Much of this site on an FHA domain protein from Actinomycetaceae offers little for a side chain to grip. Glycines and small polar residues fill its loops, while valine, leucine and proline sit on the neighbouring strands. A binder has to cover those greasy patches without leaving polar groups buried and unpaired.

The target sequence: MPVVRLVFDDGVSRDLSGTLVVGRNPSVDPAHRGAELMPIADRQKSVSKTHAALTATPQGLLVEDLRSTNGTVVISADGNPVPVAPGFPIWATDGASVLFGGRRVKVVIR

The starting antibody Fv: VH: QVQLVQSGAEVKKPGSSVKVSCKASGGSFGVYGISWVRQAPGQGLEWMGGIIRILGTTNYAQKFQGRVTITADESTSTAYMELSSLRSEDTAVYYCARLNIFRLKFDFWGQGTLVTVSS VL: DIQMTQSPSSLSASVGDRVTITCRASQSISHGLNWYQQKPGKAPKLLIYAASTLQSGVPSRFSGSGSGTDFTLTISSLQPEDFATYYCQQAGLKSTTFGQGTKVEIK

Predicted complex (target, then binder):
């Protein structure tokens, strides 16, 4: 089973085995009731309270925008951007970056 | 409320350079990109390049590669576009525009800066 | 680079007319197509992004459709303030291109 590691733009890294809901003050999302809620510092005032869900899967990281104000984008390892539409999750594979407002996480899959 | 304010009009001689500023207010300067688009008299819109601070990238249209330099100063929320080796066909209005990288759109535009290149 | 071709280059129409402007990309751009309005002496104004999503504050008489290579901007009932030039844009981060523009003149 592949290990999904998230490397945040502040240098914090963590392994993920389930679903993580990120935001500046996230609350339980009905579609992700068992998810870990991860508050993210929002110095640039660009991250929604409940912004995105990040789920570790065998295919990689599944990224879902939770109707955020500024949106969520997956940037592939080769630099191609894919905006994440609400209700249409996108895969982030090894070396991709996920941006949610002014915050960025790099995806490392081993 | 996002606002982009550009420096004033300039008259330049051929062979010189021009540097146009674009000061952003009311938004997250470090999150969004700033692109530069020019418009020659009676002509369409032409993308020159852009800078995206959160990604640490600067991209240039192939036509302008080598003549244009785009920079930003986050402490003053100001982007700059410098165009060198000016020619008469560089006479145009130069716009800055905010790139919303999450929607891939130019949602806010500066007022434009007329640069006239004449002998 | 992706080439963007608009049709027509110009048109004349009466207030109340339905106006259609087309844009064709030289290769598939999925839904990555924006529309802008520009009035004389003014900066462009975003109307539509992601092919069909209306920008906040834009009147509902404007709509966009299409995907892949063929895209359409429609003004359902032309108003006097809609006299302008309209541009499509292939959206991107590393590179982006605009169509050559369509001038709409009101009789």
């Amino acid at each position: 089973m592949p290990v999904v590691r998230l490397v945040f733009d502040d240098g914090v890294s963590r392994d993920l085995s389930g679903t993580l809901v990120v935001g500046r003050n996230p609350s339980v999302d009905p579609a992700h009731r068992g998810a870990e809620l991860m508050p993210i510092a929002d110095r640039q005032k660009s991250v929604s309270k409940t912004h995105a869900a990040l789920t570790a899967t065998p295919q990689g990281l599944l990224v879902e925008d939770l109707r955020s104000t500024n949106g969520t984008v997956v940037i592939s390892a080769d630099g191609n951007p894919v905006p994440v539409a609400p209700g249409f999750p996108i895969w982030a594979t090894d070396g991709a970056s996920v941006l949610f407002g002014g915050r960025r996480v790099k995806v490392v899959i081993r | 409320q996002v606002q982009l304010v550009q420096s004033g009009a300039e008259v330049k001689k051929p062979g010189s350079s021009v540097k146009v500023s674009c000061k952003a207010s009311g938004g997250s300067f470090g999150v969004y990109g700033i692109s530069w688009v020019r418009q020659a008299p009676g002509q369409g819109l032409e993308w020159m390049g852009g800078i995206i601070r959160i990604l640490g990238t600067t991209n240039y249209a192939q036509k302008f590669q080598g003549r244009v330099t785009i920079t930003a100063d986050e402490s003053t929320s100001t982007a700059y576009m410098e165009l060198s080796s000016l020619r008469s066909e560089d006479t145009a209005v130069y716009y800055c525009a905010r790139l919303n990288i999450f929607r891939l759109k130019f949602d806010f535009w500066g007022q434009g800066t007329l640069v006239t290149v004449s002998s | 680079d992706i080439q963007m071709t608009q049709s027509p280059s110009s048109l004349s129409a009466s207030v109340g007319d339905r106006v259609t402007i087309t844009c064709r990309a030289s290769q598939s751009i999925s839904h990555g197509l924006n529309w802008y309005q520009q009035k004389p002496g003014k900066a462009p104004k975003l109307l539509i992004y992601a092919a069909s999503t209306l920008q906040s504050g834009v009147p509902s008489r404007f709509s966009g459709s299409g995907s892949g290579t063929d895209f359409t901007l429609t003004i359902s009932s032309l108003q006097p303030e809609d006299f302008a030039t309209y541009y499509c844009q292939q959206a991107g981060l590393k590179s982006t291109t605009f169509g050559q523009g369509t001038k709409v003149e009101i009789k």

Numbering runs sequentially along each chain, rather than by an antibody scheme. All structures and binding outcomes here were computed, not measured.

At the start, heavy-chain F102 lay against target N70 through V73, L99 and G101. Heavy-chain I54 and L55 met target L99, and heavy-chain L104 covered target P81 and P83. Each variant was built on the baseline, the best design up to that point.

## Heavy-chain 55, 102 and 103

Owing to three heavy-chain edits, L to V at position 55, F to S at 102 and R to L at 103, the predicted complex weakened sharply. No reliable pose emerged. Serine cannot cover the surface that phenylalanine did, making it a plausible cause, though the edits were not separated.

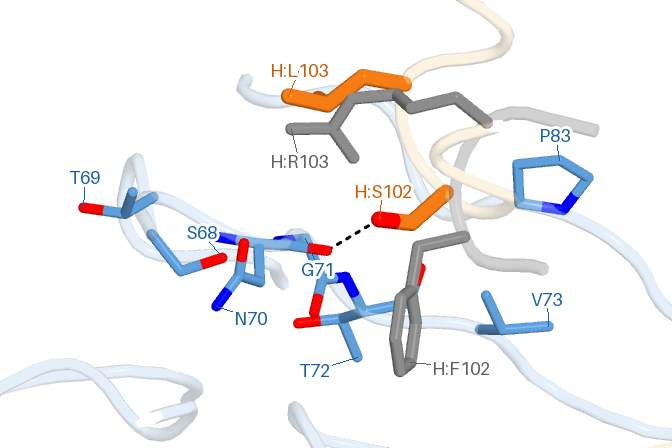
Heavy-chain F to S at 102 and R to L at 103 near target S68 through V73, with old side chains gray, new ones orange and target residues blue. Dashes in these pictures mark polar contacts in a single prediction; the discussion ignores those that don't recur across predictions.

## Light-chain 30 and 31

With light-chain S to K at position 30 and H to Y at 31 introduced, predicted affinity rose. Neither old residue had held a steady contact. Tyrosine now rested on target V82 and P83, while lysine made no lasting contact and heavy-chain L55 lost target L99. Aromatic rings pack well against proline, so tyrosine was the likelier contributor. Both edits joined the baseline.

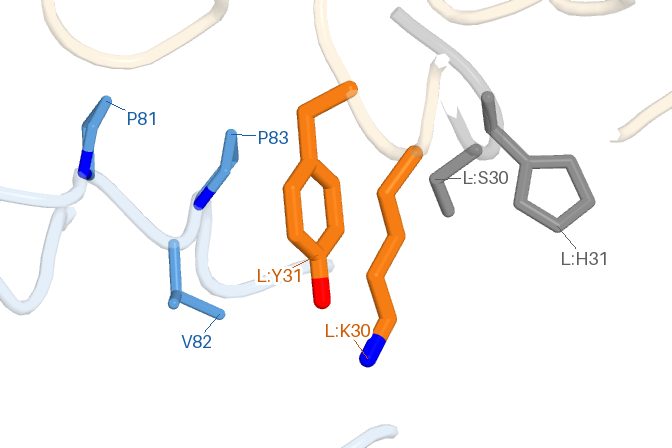
Light-chain S to K at 30 and H to Y at 31 near target P81, V82 and P83, with the old binder overlaid on the new pose.

## Heavy-chain 28 and 31

The variant with heavy-chain S to R at position 28 and V to I at 31 was predicted to enhance affinity. Isoleucine kept valine's contacts with target Q44 and G102 and added S46, and heavy-chain L55 regained target L99. Arginine gave up serine's hydrogen bond to the target Q44 backbone, so isoleucine's extra reach seemed the better explanation. Both edits were carried forward.

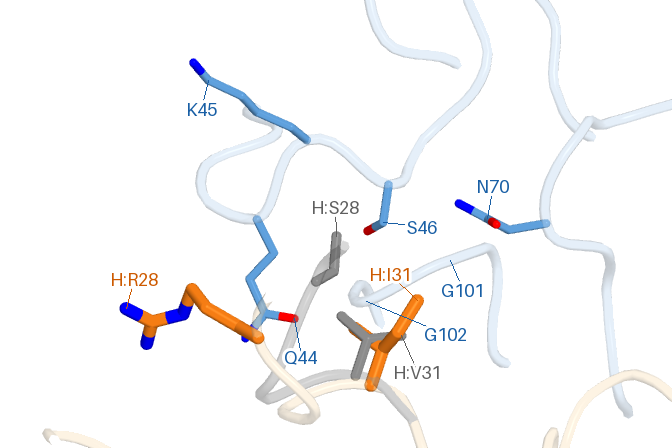
Heavy-chain S to R at 28 and V to I at 31 near target Q44, S46 and G102.

## Heavy-chain 55 and 102

Heavy-chain L to W at position 55 and F to M at 102 made for a much worse predicted binder. The model could not place it with confidence. Tryptophan may have crowded target I75 and L99, or flexible methionine may have been a poor substitute for a flat ring.

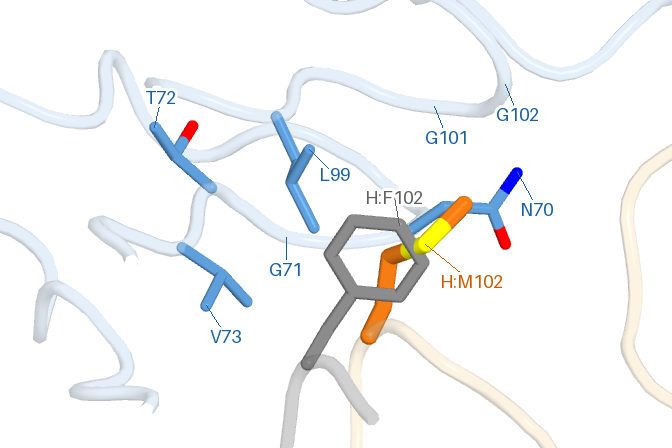
Heavy-chain F to M at 102 beside target N70 through V73 and L99.

## Heavy-chain 54 and light-chain 93

After heavy-chain I to Q at position 54 and light-chain L to F at 93, the modelled complex stayed about as strong as before. Glutamine lost isoleucine's packing on target L99 and G102 but kept the backbone hydrogen bond to target R104, which needs no particular side chain. Phenylalanine held target P81 but not I75. New contacts elsewhere, including heavy-chain I31 on target N70 and G101, may have compensated. The baseline stood.

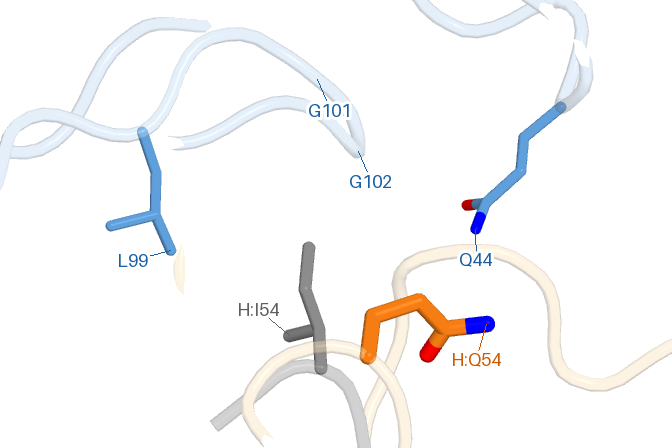
Heavy-chain I to Q at 54 near target L99 and G102.

## Heavy-chain 28 and 32, light-chain 91

With heavy-chain R to S at position 28, heavy-chain Y to F at 32 and light-chain A to L at 91, predicted affinity rose. The restored serine only grazed target Q44, phenylalanine lacked tyrosine's hydrogen bond to target N70, and leucine had no steady target contact. Heavy-chain R103 gained a hydrogen bond to the target T69 backbone, but the contacts did not clearly explain the gain. This became the baseline.

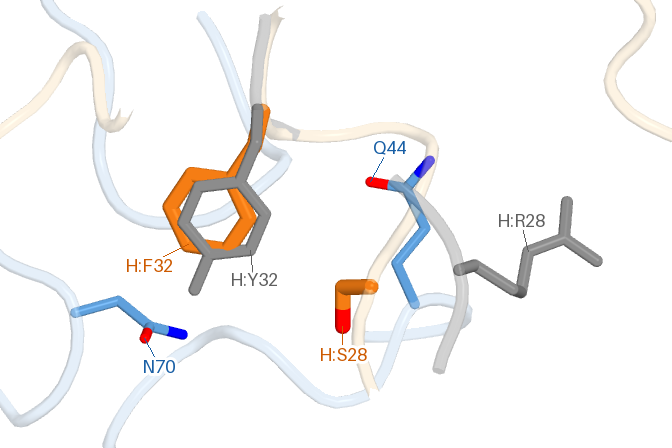
Heavy-chain R to S at 28 and Y to F at 32 near target Q44 and N70.

## Heavy-chain 54 and light-chain 31

Pairing heavy-chain I to M at position 54 with light-chain Y to L at 31 reduced predicted affinity. Methionine kept isoleucine's packing and also reached target R103. Leucine held target V82 but lost P83, consistent with a ring suiting that proline better. Hydrogen bonds to the target T69 and D78 backbones also disappeared, and the variant was dropped.

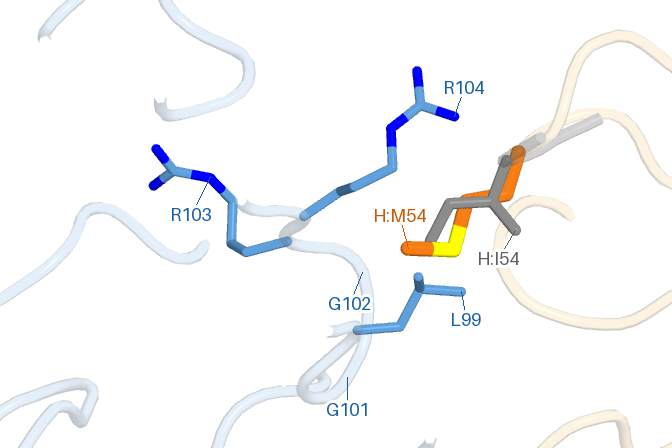
Heavy-chain I to M at 54 near target L99, G102 and R103.

## Heavy-chain 101 and 102

Against the target, heavy-chain I to L at position 101 and F to S at 102 made for a far worse binder in the model. Leucine settled on target L99, which isoleucine had only brushed. Serine hydrogen-bonded to the target N70 backbone and still touched G71 through V73, but lost L99 and G101. The new bond apparently could not replace the ring's broad coverage.

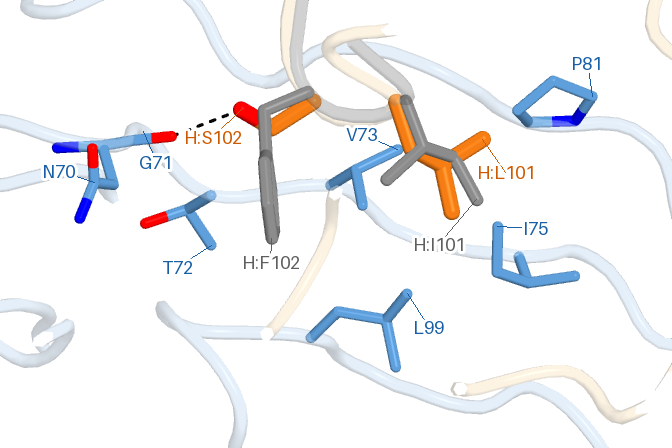
Heavy-chain I to L at 101 and F to S at 102 near target N70 through V73 and L99.

## Heavy-chain 103 and 104

Owing to heavy-chain R to P at position 103 and L to E at 104, the computed complex weakened greatly, leaving no trustworthy pose. Proline restricts the backbone and may have bent the CDR-H3 loop. Glutamate put a charge where leucine had covered target P81 and P83, which offer no opposite charge.

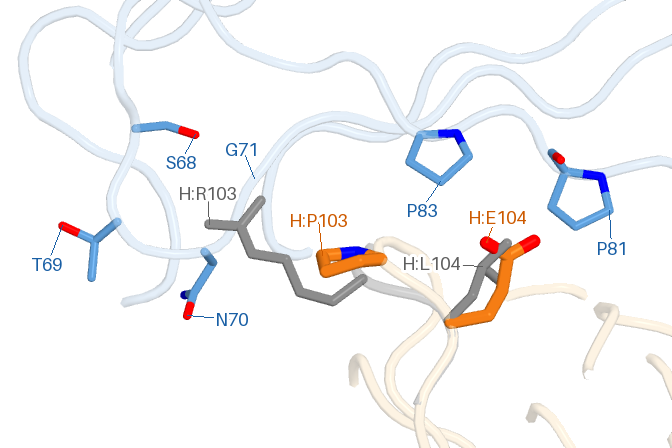
Heavy-chain R to P at 103 and L to E at 104, overlaid on the earlier pose near target T69, P81 and P83.

## Heavy-chain 32 and 101, light-chain 31

With heavy-chain F to R at position 32, heavy-chain I to F at 101 and light-chain Y to L at 31, predicted affinity fell steeply. The pose was too uncertain to read. Both heavy-chain residues had touched the target only lightly, so added charge or bulk may have disturbed the loops themselves, on top of losing the ring at target P83.

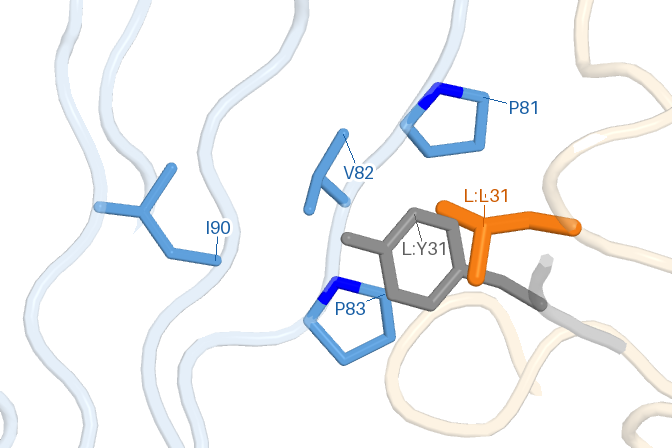
Light-chain Y to L at 31 near target V82 and P83.

## Heavy-chain 30, 56 and 103

The variant carrying heavy-chain G to S at position 30, G to D at 56 and R to K at 103 was predicted to be roughly affinity-neutral. Position 30 still skimmed target Q44, and 56 remained without steady contact. Lysine lost arginine's hydrogen bond to target T69, suggesting that this bond was dispensable. The edits were not kept.

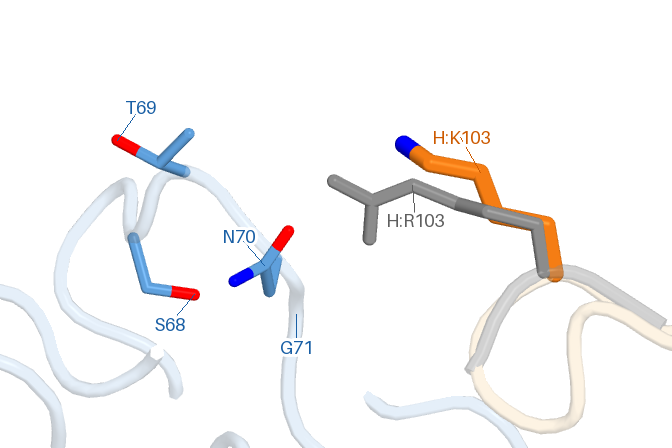
Heavy-chain R to K at 103 near target S68 through G71.

## Heavy-chain 28, 32 and 104

Heavy-chain S to D at position 28, F to V at 32 and L to N at 104 gave a much poorer predicted binder, with no dependable pose. Of the three old residues, only leucine had packed firmly. Asparagine is similar in size but polar, probably a poor match for target P81 and P83.

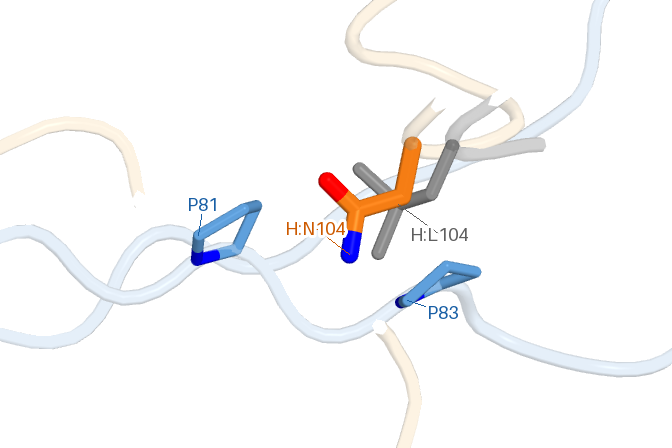
Heavy-chain L to N at 104 beside target P81 and P83.

## Heavy-chain 54, 55 and 102

Through heavy-chain I to T at position 54, L to E at 55 and F to G at 102, the modelled complex weakened drastically. All three positions lost their firm packing, including on target L99. Salt bridges formed between the new glutamate and target R104, and between heavy-chain R103 and target D65. They apparently could not repay the lost nonpolar contact.

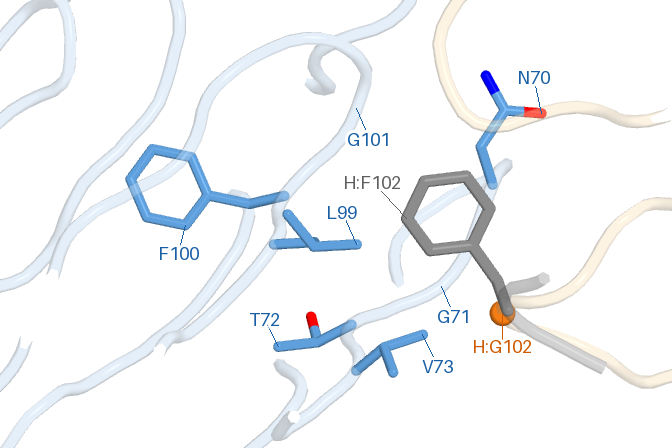
Heavy-chain F to G at 102 near target N70 through V73 and L99.

## Heavy-chain 31 and 55, light-chain 31

Once heavy-chain I to T at position 31, heavy-chain L to F at 55 and light-chain Y to Q at 31 were introduced, predicted affinity fell a long way. No convincing pose remained. Two packing residues had become smaller and more polar, while the one facing target L99 had grown. Any of these could have spoiled the fit.

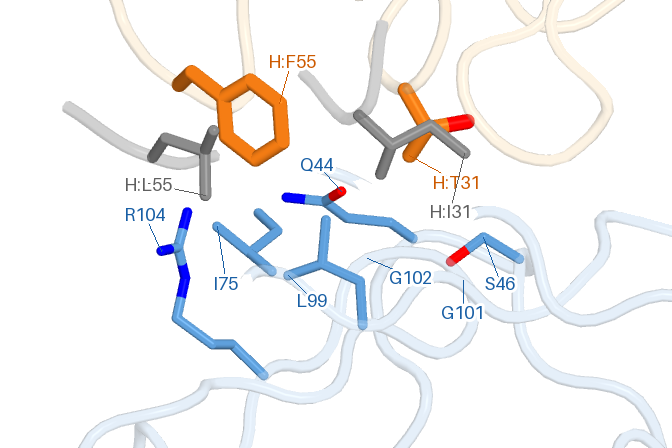
Heavy-chain I to T at 31 and L to F at 55 near target Q44, S46, L99 and G102.

## Heavy-chain 102, 103 and 104

Combining heavy-chain F to S at position 102, R to T at 103 and L to Y at 104 strongly reduced computed affinity. The pose shifted. Serine packed only against target G71, and neither threonine nor tyrosine held a steady contact. Losing both nonpolar anchors probably let the loop slip.

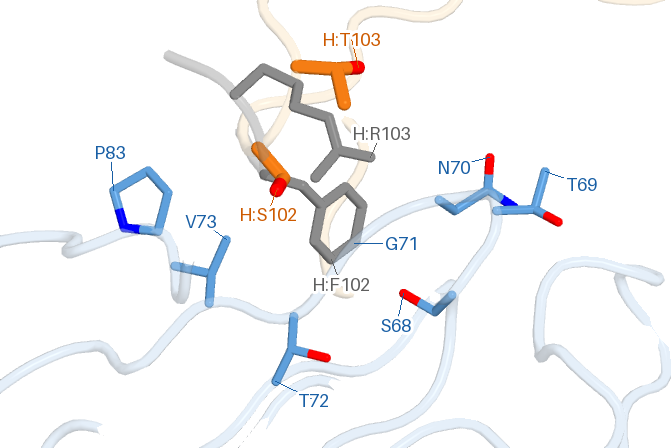
Heavy-chain F to S at 102 and R to T at 103 near target S68 through V73.

## Heavy-chain 54, 101 and 103

Heavy-chain I to L at position 54, I to F at 101 and R to K at 103 made for a far weaker predicted binder. Leucine preserved isoleucine's packing, and lysine had been tolerated earlier, so suspicion fell on phenylalanine. It pressed onto target V73 and L99, while heavy-chain L55, F102 and L104 lost target L99, N70 and P81 respectively. Its bulk may have displaced those neighbours.

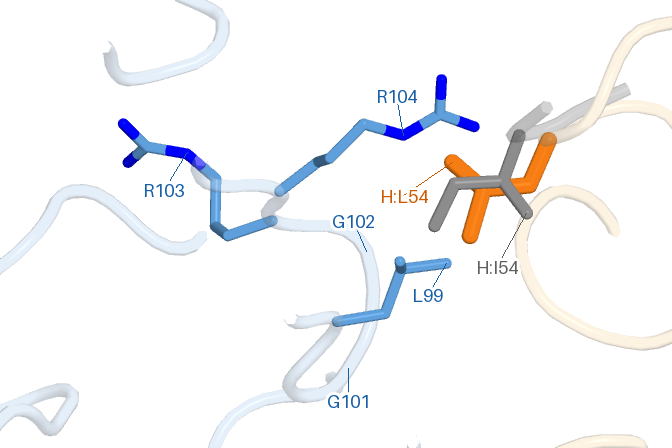
Heavy-chain I to L at 54 near target L99, G102 and R104.

## Heavy-chain 104 and light-chain 31

Owing to heavy-chain L to A at position 104 and light-chain Y to F at 31, the predicted complex weakened severely. Phenylalanine kept target P83 and traded V82 for P81, whereas alanine lost both of leucine's proline contacts. The shortened side chain was the likelier cause, although a role for tyrosine's hydroxyl could not be excluded.

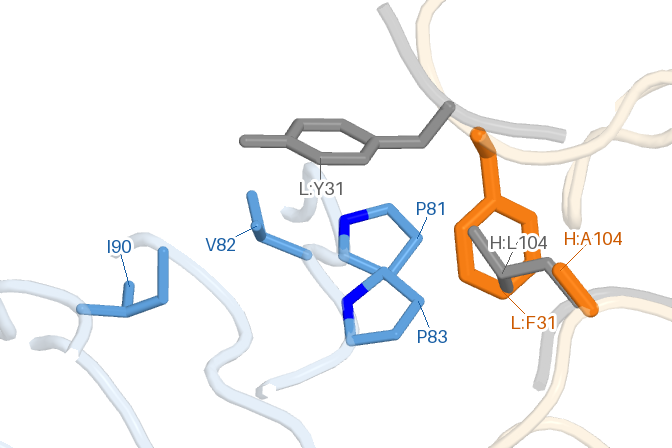
Heavy-chain L to A at 104 and light-chain Y to F at 31 near target P81, V82 and P83.

## What the target wants

The best design came from the sixth variant, with a confidently modelled interface and far better predicted binding than the start. It carried heavy-chain I31 and F32 and light-chain K30, Y31 and L91.

Its sequence: VH: QVQLVQSGAEVKKPGSSVKVSCKASGGSFGIFGISWVRQAPGQGLEWMGGIIRILGTTNYAQKFQGRVTITADESTSTAYMELSSLRSEDTAVYYCARLNIFRLKFDFWGQGTLVTVSS VL: DIQMTQSPSSLSASVGDRVTITCRASQSIKYGLNWYQQKPGKAPKLLIYAASTLQSGVPSRFSGSGSGTDFTLTISSLQPEDFATYYCQQLGLKSTTFGQGTKVEIK

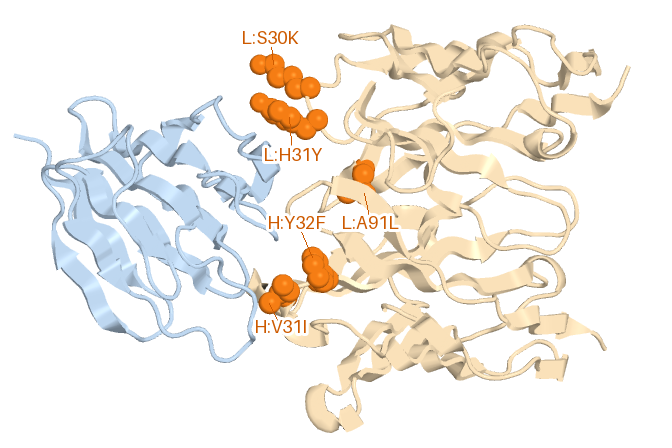
The whole final complex, with the target pale blue, the binder pale orange and side chains that differ from the start as orange spheres.

The predictions favored well-fitted nonpolar side chains: phenylalanine at heavy-chain 102 across target N70 through V73, leucine at heavy-chain 104 on target P81 and P83, and leucine at heavy-chain 55 against target L99. Every variant replacing one of these fared much worse, though always alongside other edits. Around them, the model preferred isoleucine at heavy-chain 31, reaching target S46, and tyrosine at light-chain 31, over target V82 and P83. Heavy-chain 54 and 103 allowed some variation.

The predictions argued against shrinking the anchors, adding bulk at heavy-chain 55 or 101, and trading nonpolar coverage for a hydrogen bond or salt bridge.